# Designing a minibinder for a Clostridium magnum helix-turn-helix protein

The surface this minibinder covers is a polar patch of helices and loops on a helix-turn-helix protein from Clostridium magnum. Lysines and arginines run across it, mixed with glutamines, serines, a glutamate and a few hydrophobic side chains.

The target, possibly one domain of the full protein: MIENNLKKYRKRLSITQQMIANELGVTKQYISKIERGEDTPNIDLCYRIKKYFENSAFEKSNGTQCINLKIEDLFYETNDVDIMNI

The 94-residue starting binder: SKYSEKEFLALLEKSVKEVLSRLRKAAAEALEKYGKPSEKNIQEFLLGVDRELEFRSKNFIAKKGASKSQADAAEDAFENVYEEIAEELRAAAQ

In silico complex, binder last:
Amino acid sequence: MIENNLKKYRKRLSITQQMIANELGVTKQYISKIERGEDTPNIDLCYRIKKYFENSAFEKSNGTQCINLKIEDLFYETNDVDIMNI
Amino acid sequence: SKYSEKEFLALLEKSVKEVLSRLRKAAAEALEKYGKPSEKNIQEFLLGVDRELEFRSKNFIAKKGASKSQADAAEDAFENVYEEIAEELRAAAQ
Repeated sequence: MIENNLKKYRKRLSITQQMIANELGVTKQYISKIERGEDTPNIDLCYRIKKYFENSAFEKSNGTQCINLKIEDLFYETNDVDIMNI
Repeated sequence: SKYSEKEFLALLEKSVKEVLSRLRKAAAEALEKYGKPSEKNIQEFLLGVDRELEFRSKNFIAKKGASKSQADAAEDAFENVYEEIAEELRAAAQ
């Protein structure tokens, strides 16, 4: 199962769902579905979200802070089936 | 849940309107103090807004015995309050 930290990072940056929706060209409702784990964006969209958050953090710090998010910081697997333990 | 869909939505609407009214008043008072709020002012205020809305959403869901779909609707409704307050604060910063 793929879960995410999208809401956590969005709230840390004081970004609304509508702002992400506008940046990505998607609906606010779609962002809400992603945050609830009802949908997982494709890899292209994941990178665009990452870049948007990094750019937003840099801009909000007036160019003094950079964050380096990895895709796995935002979207990750929580219920691993470990084949080696079968 | 013990509430019909119509009953649950009516209770949710009332709770959302109450918290929105309080948060708008708090935002207005903060704006009188700040004048033109900085990004830091906005971020700190919205951190408090998020904490209150998370508490109220979880409390509402638990106390009403919400089904999964009712809980999702409640979370969306309280998130819309955050969106409205954030928009109002950022508009004031323009």

Each variant makes one replacement in the incumbent, the best binder so far. All structures and binding effects here are computed, and would take experiments to confirm.

## Helices 2 and 3 of the binder

Would E83D disrupt binding to the target?

Prediction: Yes, binding weakens. On binder helix 3, E83 rests against target T16, Q17 and K28, hydrogen-bonds to the backbone of Q17 and Q18, and forms a salt bridge with K28. Aspartate keeps the charge but is one carbon shorter, so it probably struggles to reach these partners.

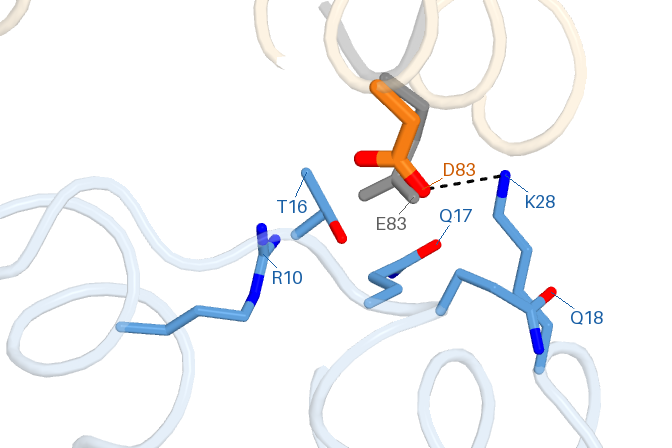
E83D, with the old side chain in gray, the new in orange, and target R10, T16, Q17, Q18 and K28 in blue. These views use one predicted model apiece and draw its polar contacts as dashes; the text goes by what most predictions agree on, which may be fewer bonds.

Does D50W damage binding?

Prediction: It does, severely. D50, on binder helix 2, lies against target K11 and pairs with its charge. The variant has no reliably modelled complex, but a bulky, neutral tryptophan cannot make that salt bridge and may crowd the lysine.

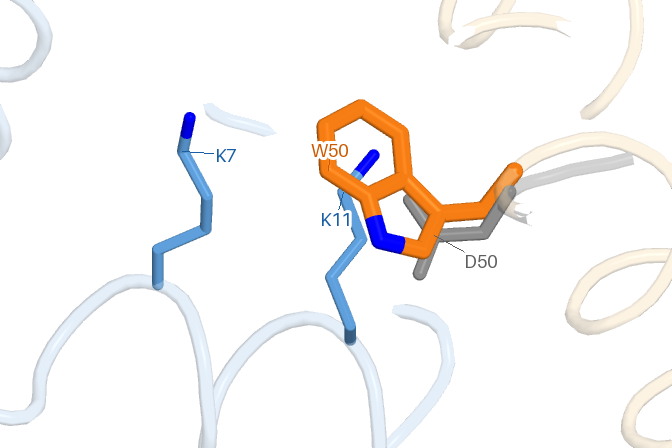
D50W beside target K7 and K11.

Does R90K show enhanced affinity over the incumbent?

Prediction: No, affinity is comparable, and R90 stays. Near the end of binder helix 3, either side chain hydrogen-bonds to the backbone of target S14. Lysine adds contact with target M19, but still holds a positive charge near target K60.

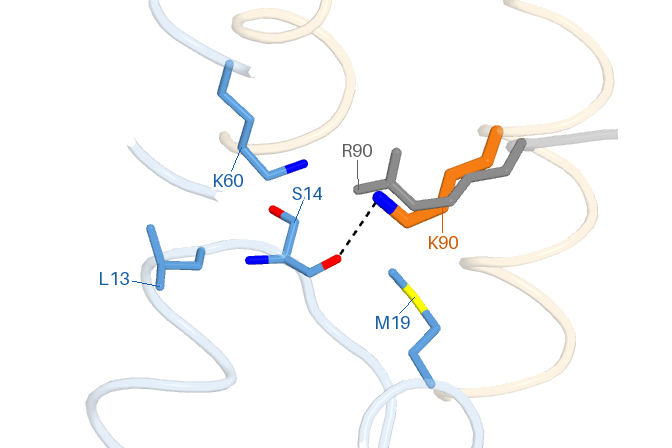
R90K with target L13, S14, M19 and K60.

What verdict does E79T earn?

Prediction: Unfavourable; binding drops sharply. E79, on binder helix 3, forms salt bridges with target R10 and K11 and leans on Q17. Threonine is short and neutral, and presumably cannot stand in for that far-reaching carboxylate.

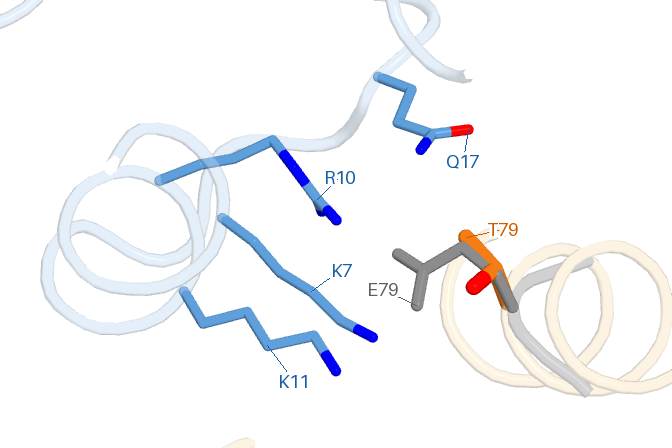
E79T facing target K7, R10, K11 and Q17.

Would E83P disrupt binding?

Prediction: Yes, badly. Proline has no carboxylate to offer target K28 or the backbone of Q17 and Q18. It also lacks the backbone NH that helices rely on, so it may distort binder helix 3.

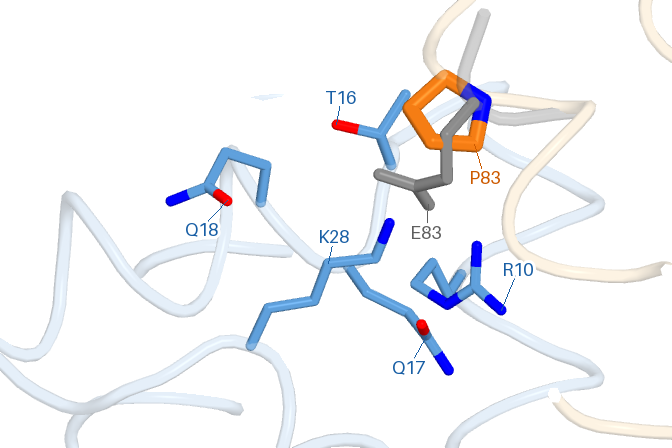
E83P overlaid on the earlier design's pose, near target Q17, Q18 and K28.

Is E79G harmful to binding?

Prediction: It is; binding suffers greatly. Glycine removes the side chain that engages target R10, K11 and Q17. Its flexibility could also loosen the helix, though this variant cannot separate the two effects.

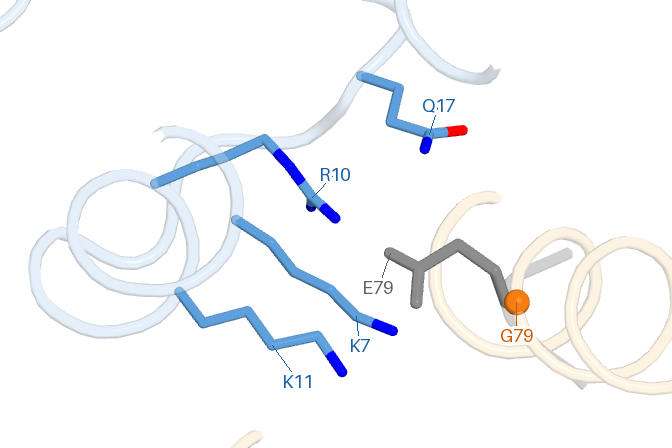
E79G with target K7, R10, K11 and Q17.

Does D50E bind more tightly than the incumbent?

Prediction: No, affinity is diminished, though less than with tryptophan. Glutamate retains the charge that D50 presents to target K11, so the loss suggests that the shorter acid fits the spacing better.

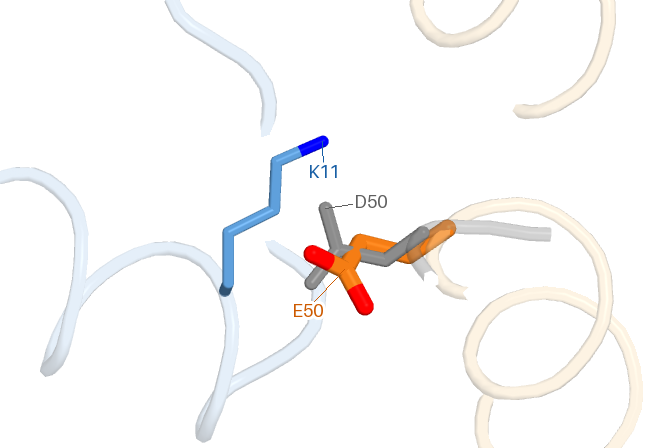
D50E next to target K11.

## Around target R36 and E38

How does E75N rate for binding?

Prediction: Unfavourable; binding falls steeply. E75, on binder helix 3, only grazes target R36. The lost negative charge might matter, but this contact does not explain so large an effect.

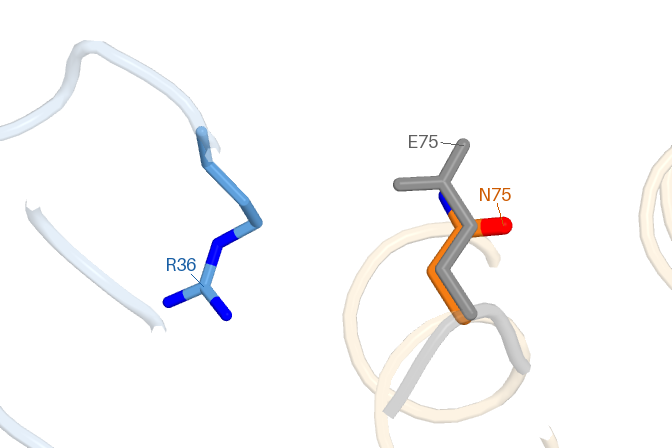
E75N next to target R36.

Would D72Y disrupt binding?

Prediction: No, it enhances binding, and this variant becomes the incumbent. D72, on binder helix 3, touches target R36 but sits close to the like charge of target E38. Tyrosine lies against both, plausibly replacing repulsion with a broad contact surface. The gain comes despite the loss of a salt bridge between binder K68 and target E38.

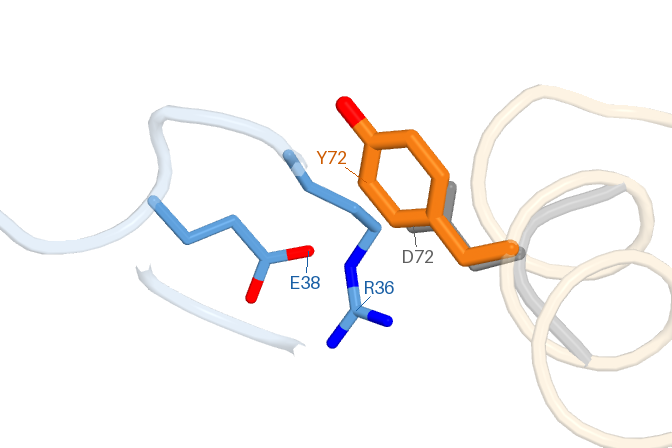
D72Y beside target R36 and E38.

## Along the face of binder helix 3

With Y72 in place, does E83S damage binding?

Prediction: It does, heavily. In this incumbent, binder E83 keeps its earlier contacts and also forms a salt bridge with target R10. Serine can hydrogen-bond, but it is uncharged and probably too short to reach the target backbone.

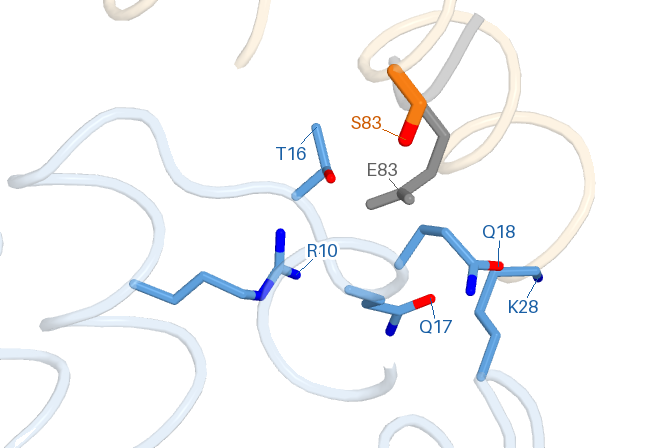
E83S among target R10, T16, Q17, Q18 and K28.

Does Y72K improve on the incumbent's affinity?

Prediction: No, affinity is greatly diminished. Lysine could in principle pair with target E38, but it gives up the ring that covers E38 and R36, and the arginine may repel it.

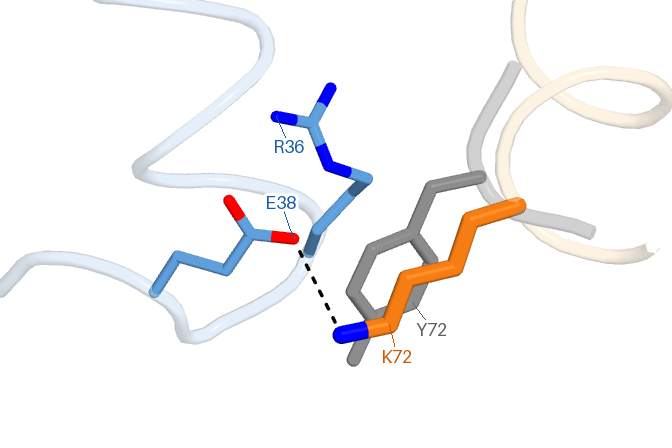
Y72K with target R36 and E38.

What is the verdict on Y72R?

Prediction: Unfavourable; binding goes far down. Arginine has a flat group that can stack, yet it does not substitute for tyrosine against target R36 and E38. Together with lysine, it suggests that positive charge is unwelcome here.

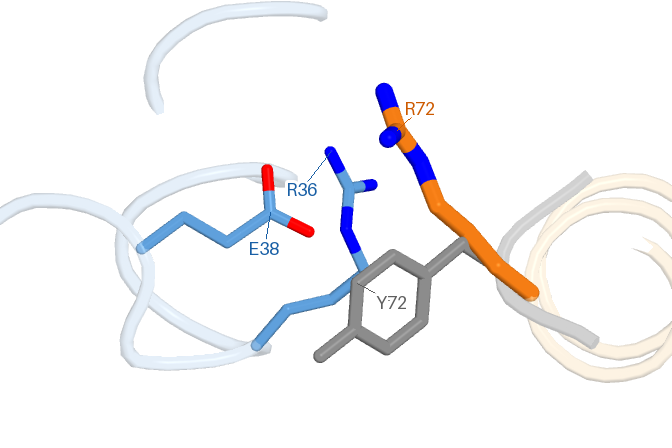
Y72R facing target R36 and E38.

Would E75N disrupt binding now that the binder carries Y72?

Prediction: Yes, severely again. Binder E75 still makes only glancing contact with target R36, so the cause remains unclear, but the penalty holds in both backgrounds.

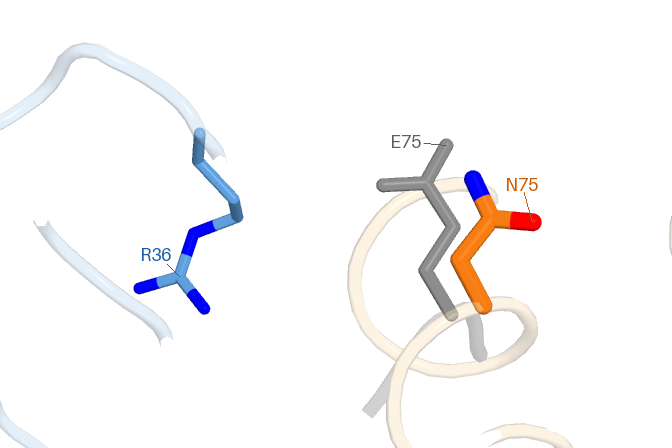
E75N shown with target R36.

Does E79D hurt binding?

Prediction: It does, by a wide margin. Aspartate preserves the charge of binder E79 while drawing it closer to the helix. Bridging target R10 and K11 seems to take the full length of glutamate.

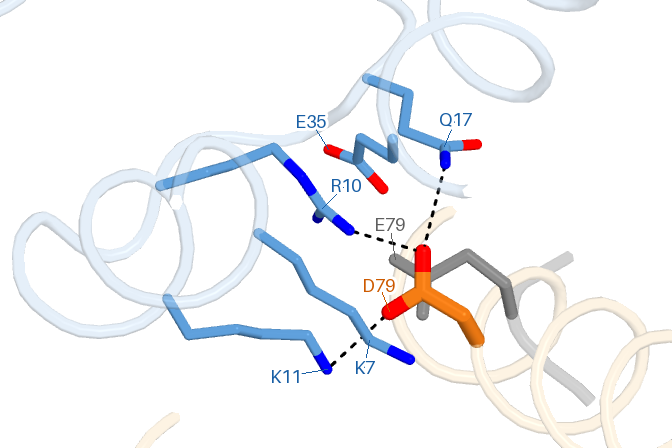
E79D among target K7, R10, K11, Q17 and E35.

Does E79L show higher affinity than the incumbent?

Prediction: No, much lower. Leucine suits helices and could pack against target Q17, but cannot form salt bridges with R10 and K11. Bulk and helix preference are apparently not enough.

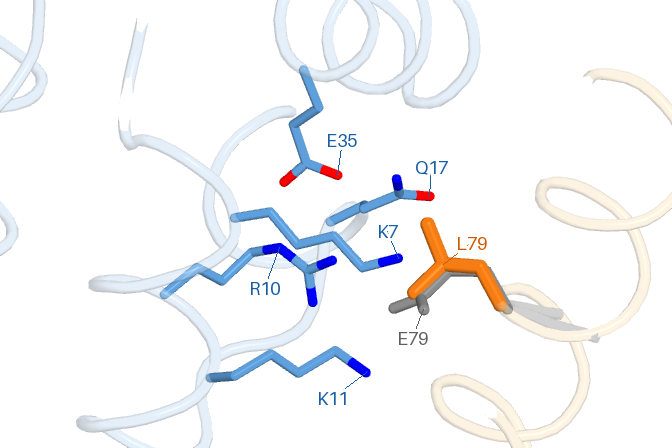
E79L overlaid on the earlier design's pose, near target R10, K11 and Q17.

What verdict does E83M get?

Prediction: Unfavourable; binding declines sharply. Methionine is long and flexible, but lacks the charged oxygens that engage target R10, K28 and the backbone of Q17 and Q18. Reach alone does not appear to satisfy this site.

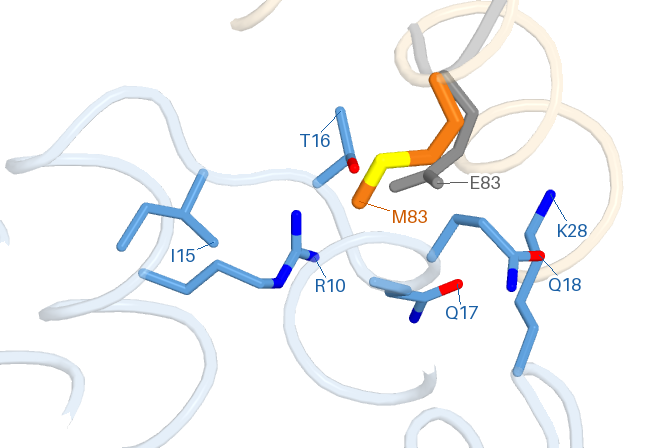
E83M placed on the earlier design's pose, near target R10, T16, Q17, Q18 and K28.

Would E83L interfere with binding?

Prediction: Yes, strongly. Leucine would put a branched hydrocarbon where binder E83 meets the target's backbone and its charged R10 and K28, probably leaving those polar groups short of a partner.

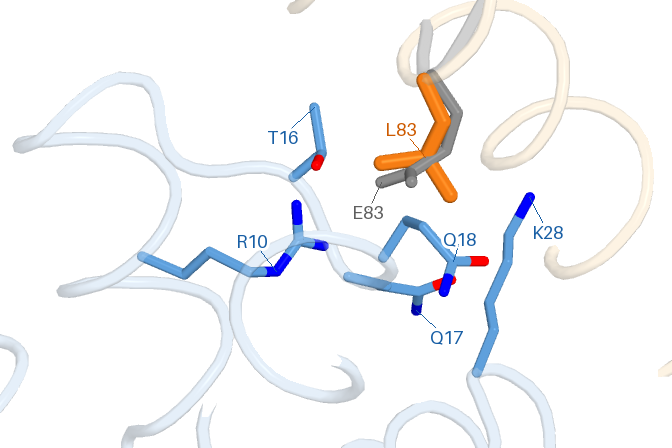
E83L placed on the earlier design's pose, with target R10, Q17, Q18 and K28.

## Around target S14, M19 and K60

Does R90Y damage binding?

Prediction: It doesn't; binding improves greatly, and the replacement is kept. Binder R90 hydrogen-bonds to the backbone of target S14 but brings a like charge near target K60. Tyrosine preserves the backbone bond, settles against target M19 and hydrogen-bonds to K60. Since lysine also reaches M19 with no predicted gain, the likelier source of improvement is the exchange of repulsion for a hydrogen bond at K60, perhaps helped by the ring's fit.

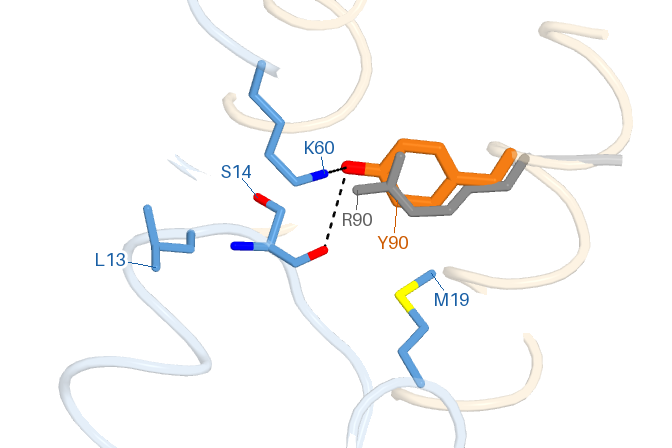
R90Y with target L13, S14, M19 and K60.

## The whole interface

The best design overall carries D72Y and R90Y. It has a confidently modelled interface and is predicted to bind far better than the starting binder.

Its sequence: SKYSEKEFLALLEKSVKEVLSRLRKAAAEALEKYGKPSEKNIQEFLLGVDRELEFRSKNFIAKKGASKSQAYAAEDAFENVYEEIAEELYAAAQ

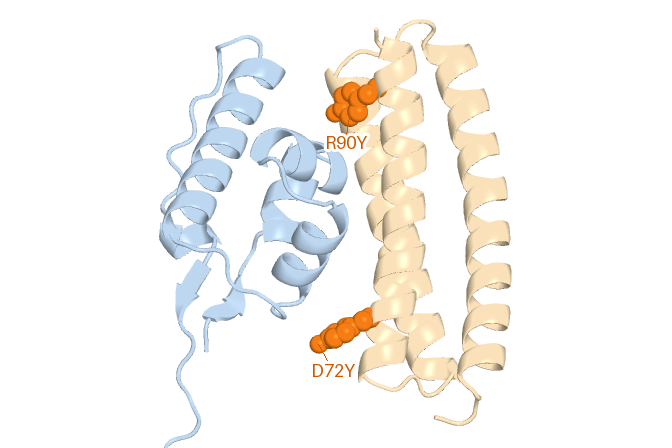
The final complex, with the target in pale blue, the binder in pale orange, and the D72Y and R90Y side chains as orange spheres.

The predictions favor an acidic centre with side chains of particular lengths. Binder E79 bridges target R10 and K11, while binder E83 engages target R10, K28 and the backbone of Q17 and Q18. Glutamate beats every alternative tried at both positions, whereas binder position 50 prefers aspartate against target K11. Binder E75 is also worth keeping, for reasons its contacts do not reveal. None of the replacements at these four positions yields a dependable model of the complex, so the explanations are inferred from the original contacts.

Binder E39, D76, N80 and Y82 also touch the target, at K60, S32 and R36, K28, and K11 respectively, but their preferences are untested.

On either side of the acidic centre, at binder positions 72 and 90, the predictions favor tyrosine, a neutral ring that packs against the target where the starting residue meets a like charge. They argue against positive charge at 72, against resizing or neutralizing the acids at 50, 79 and 83, and against asparagine at 75.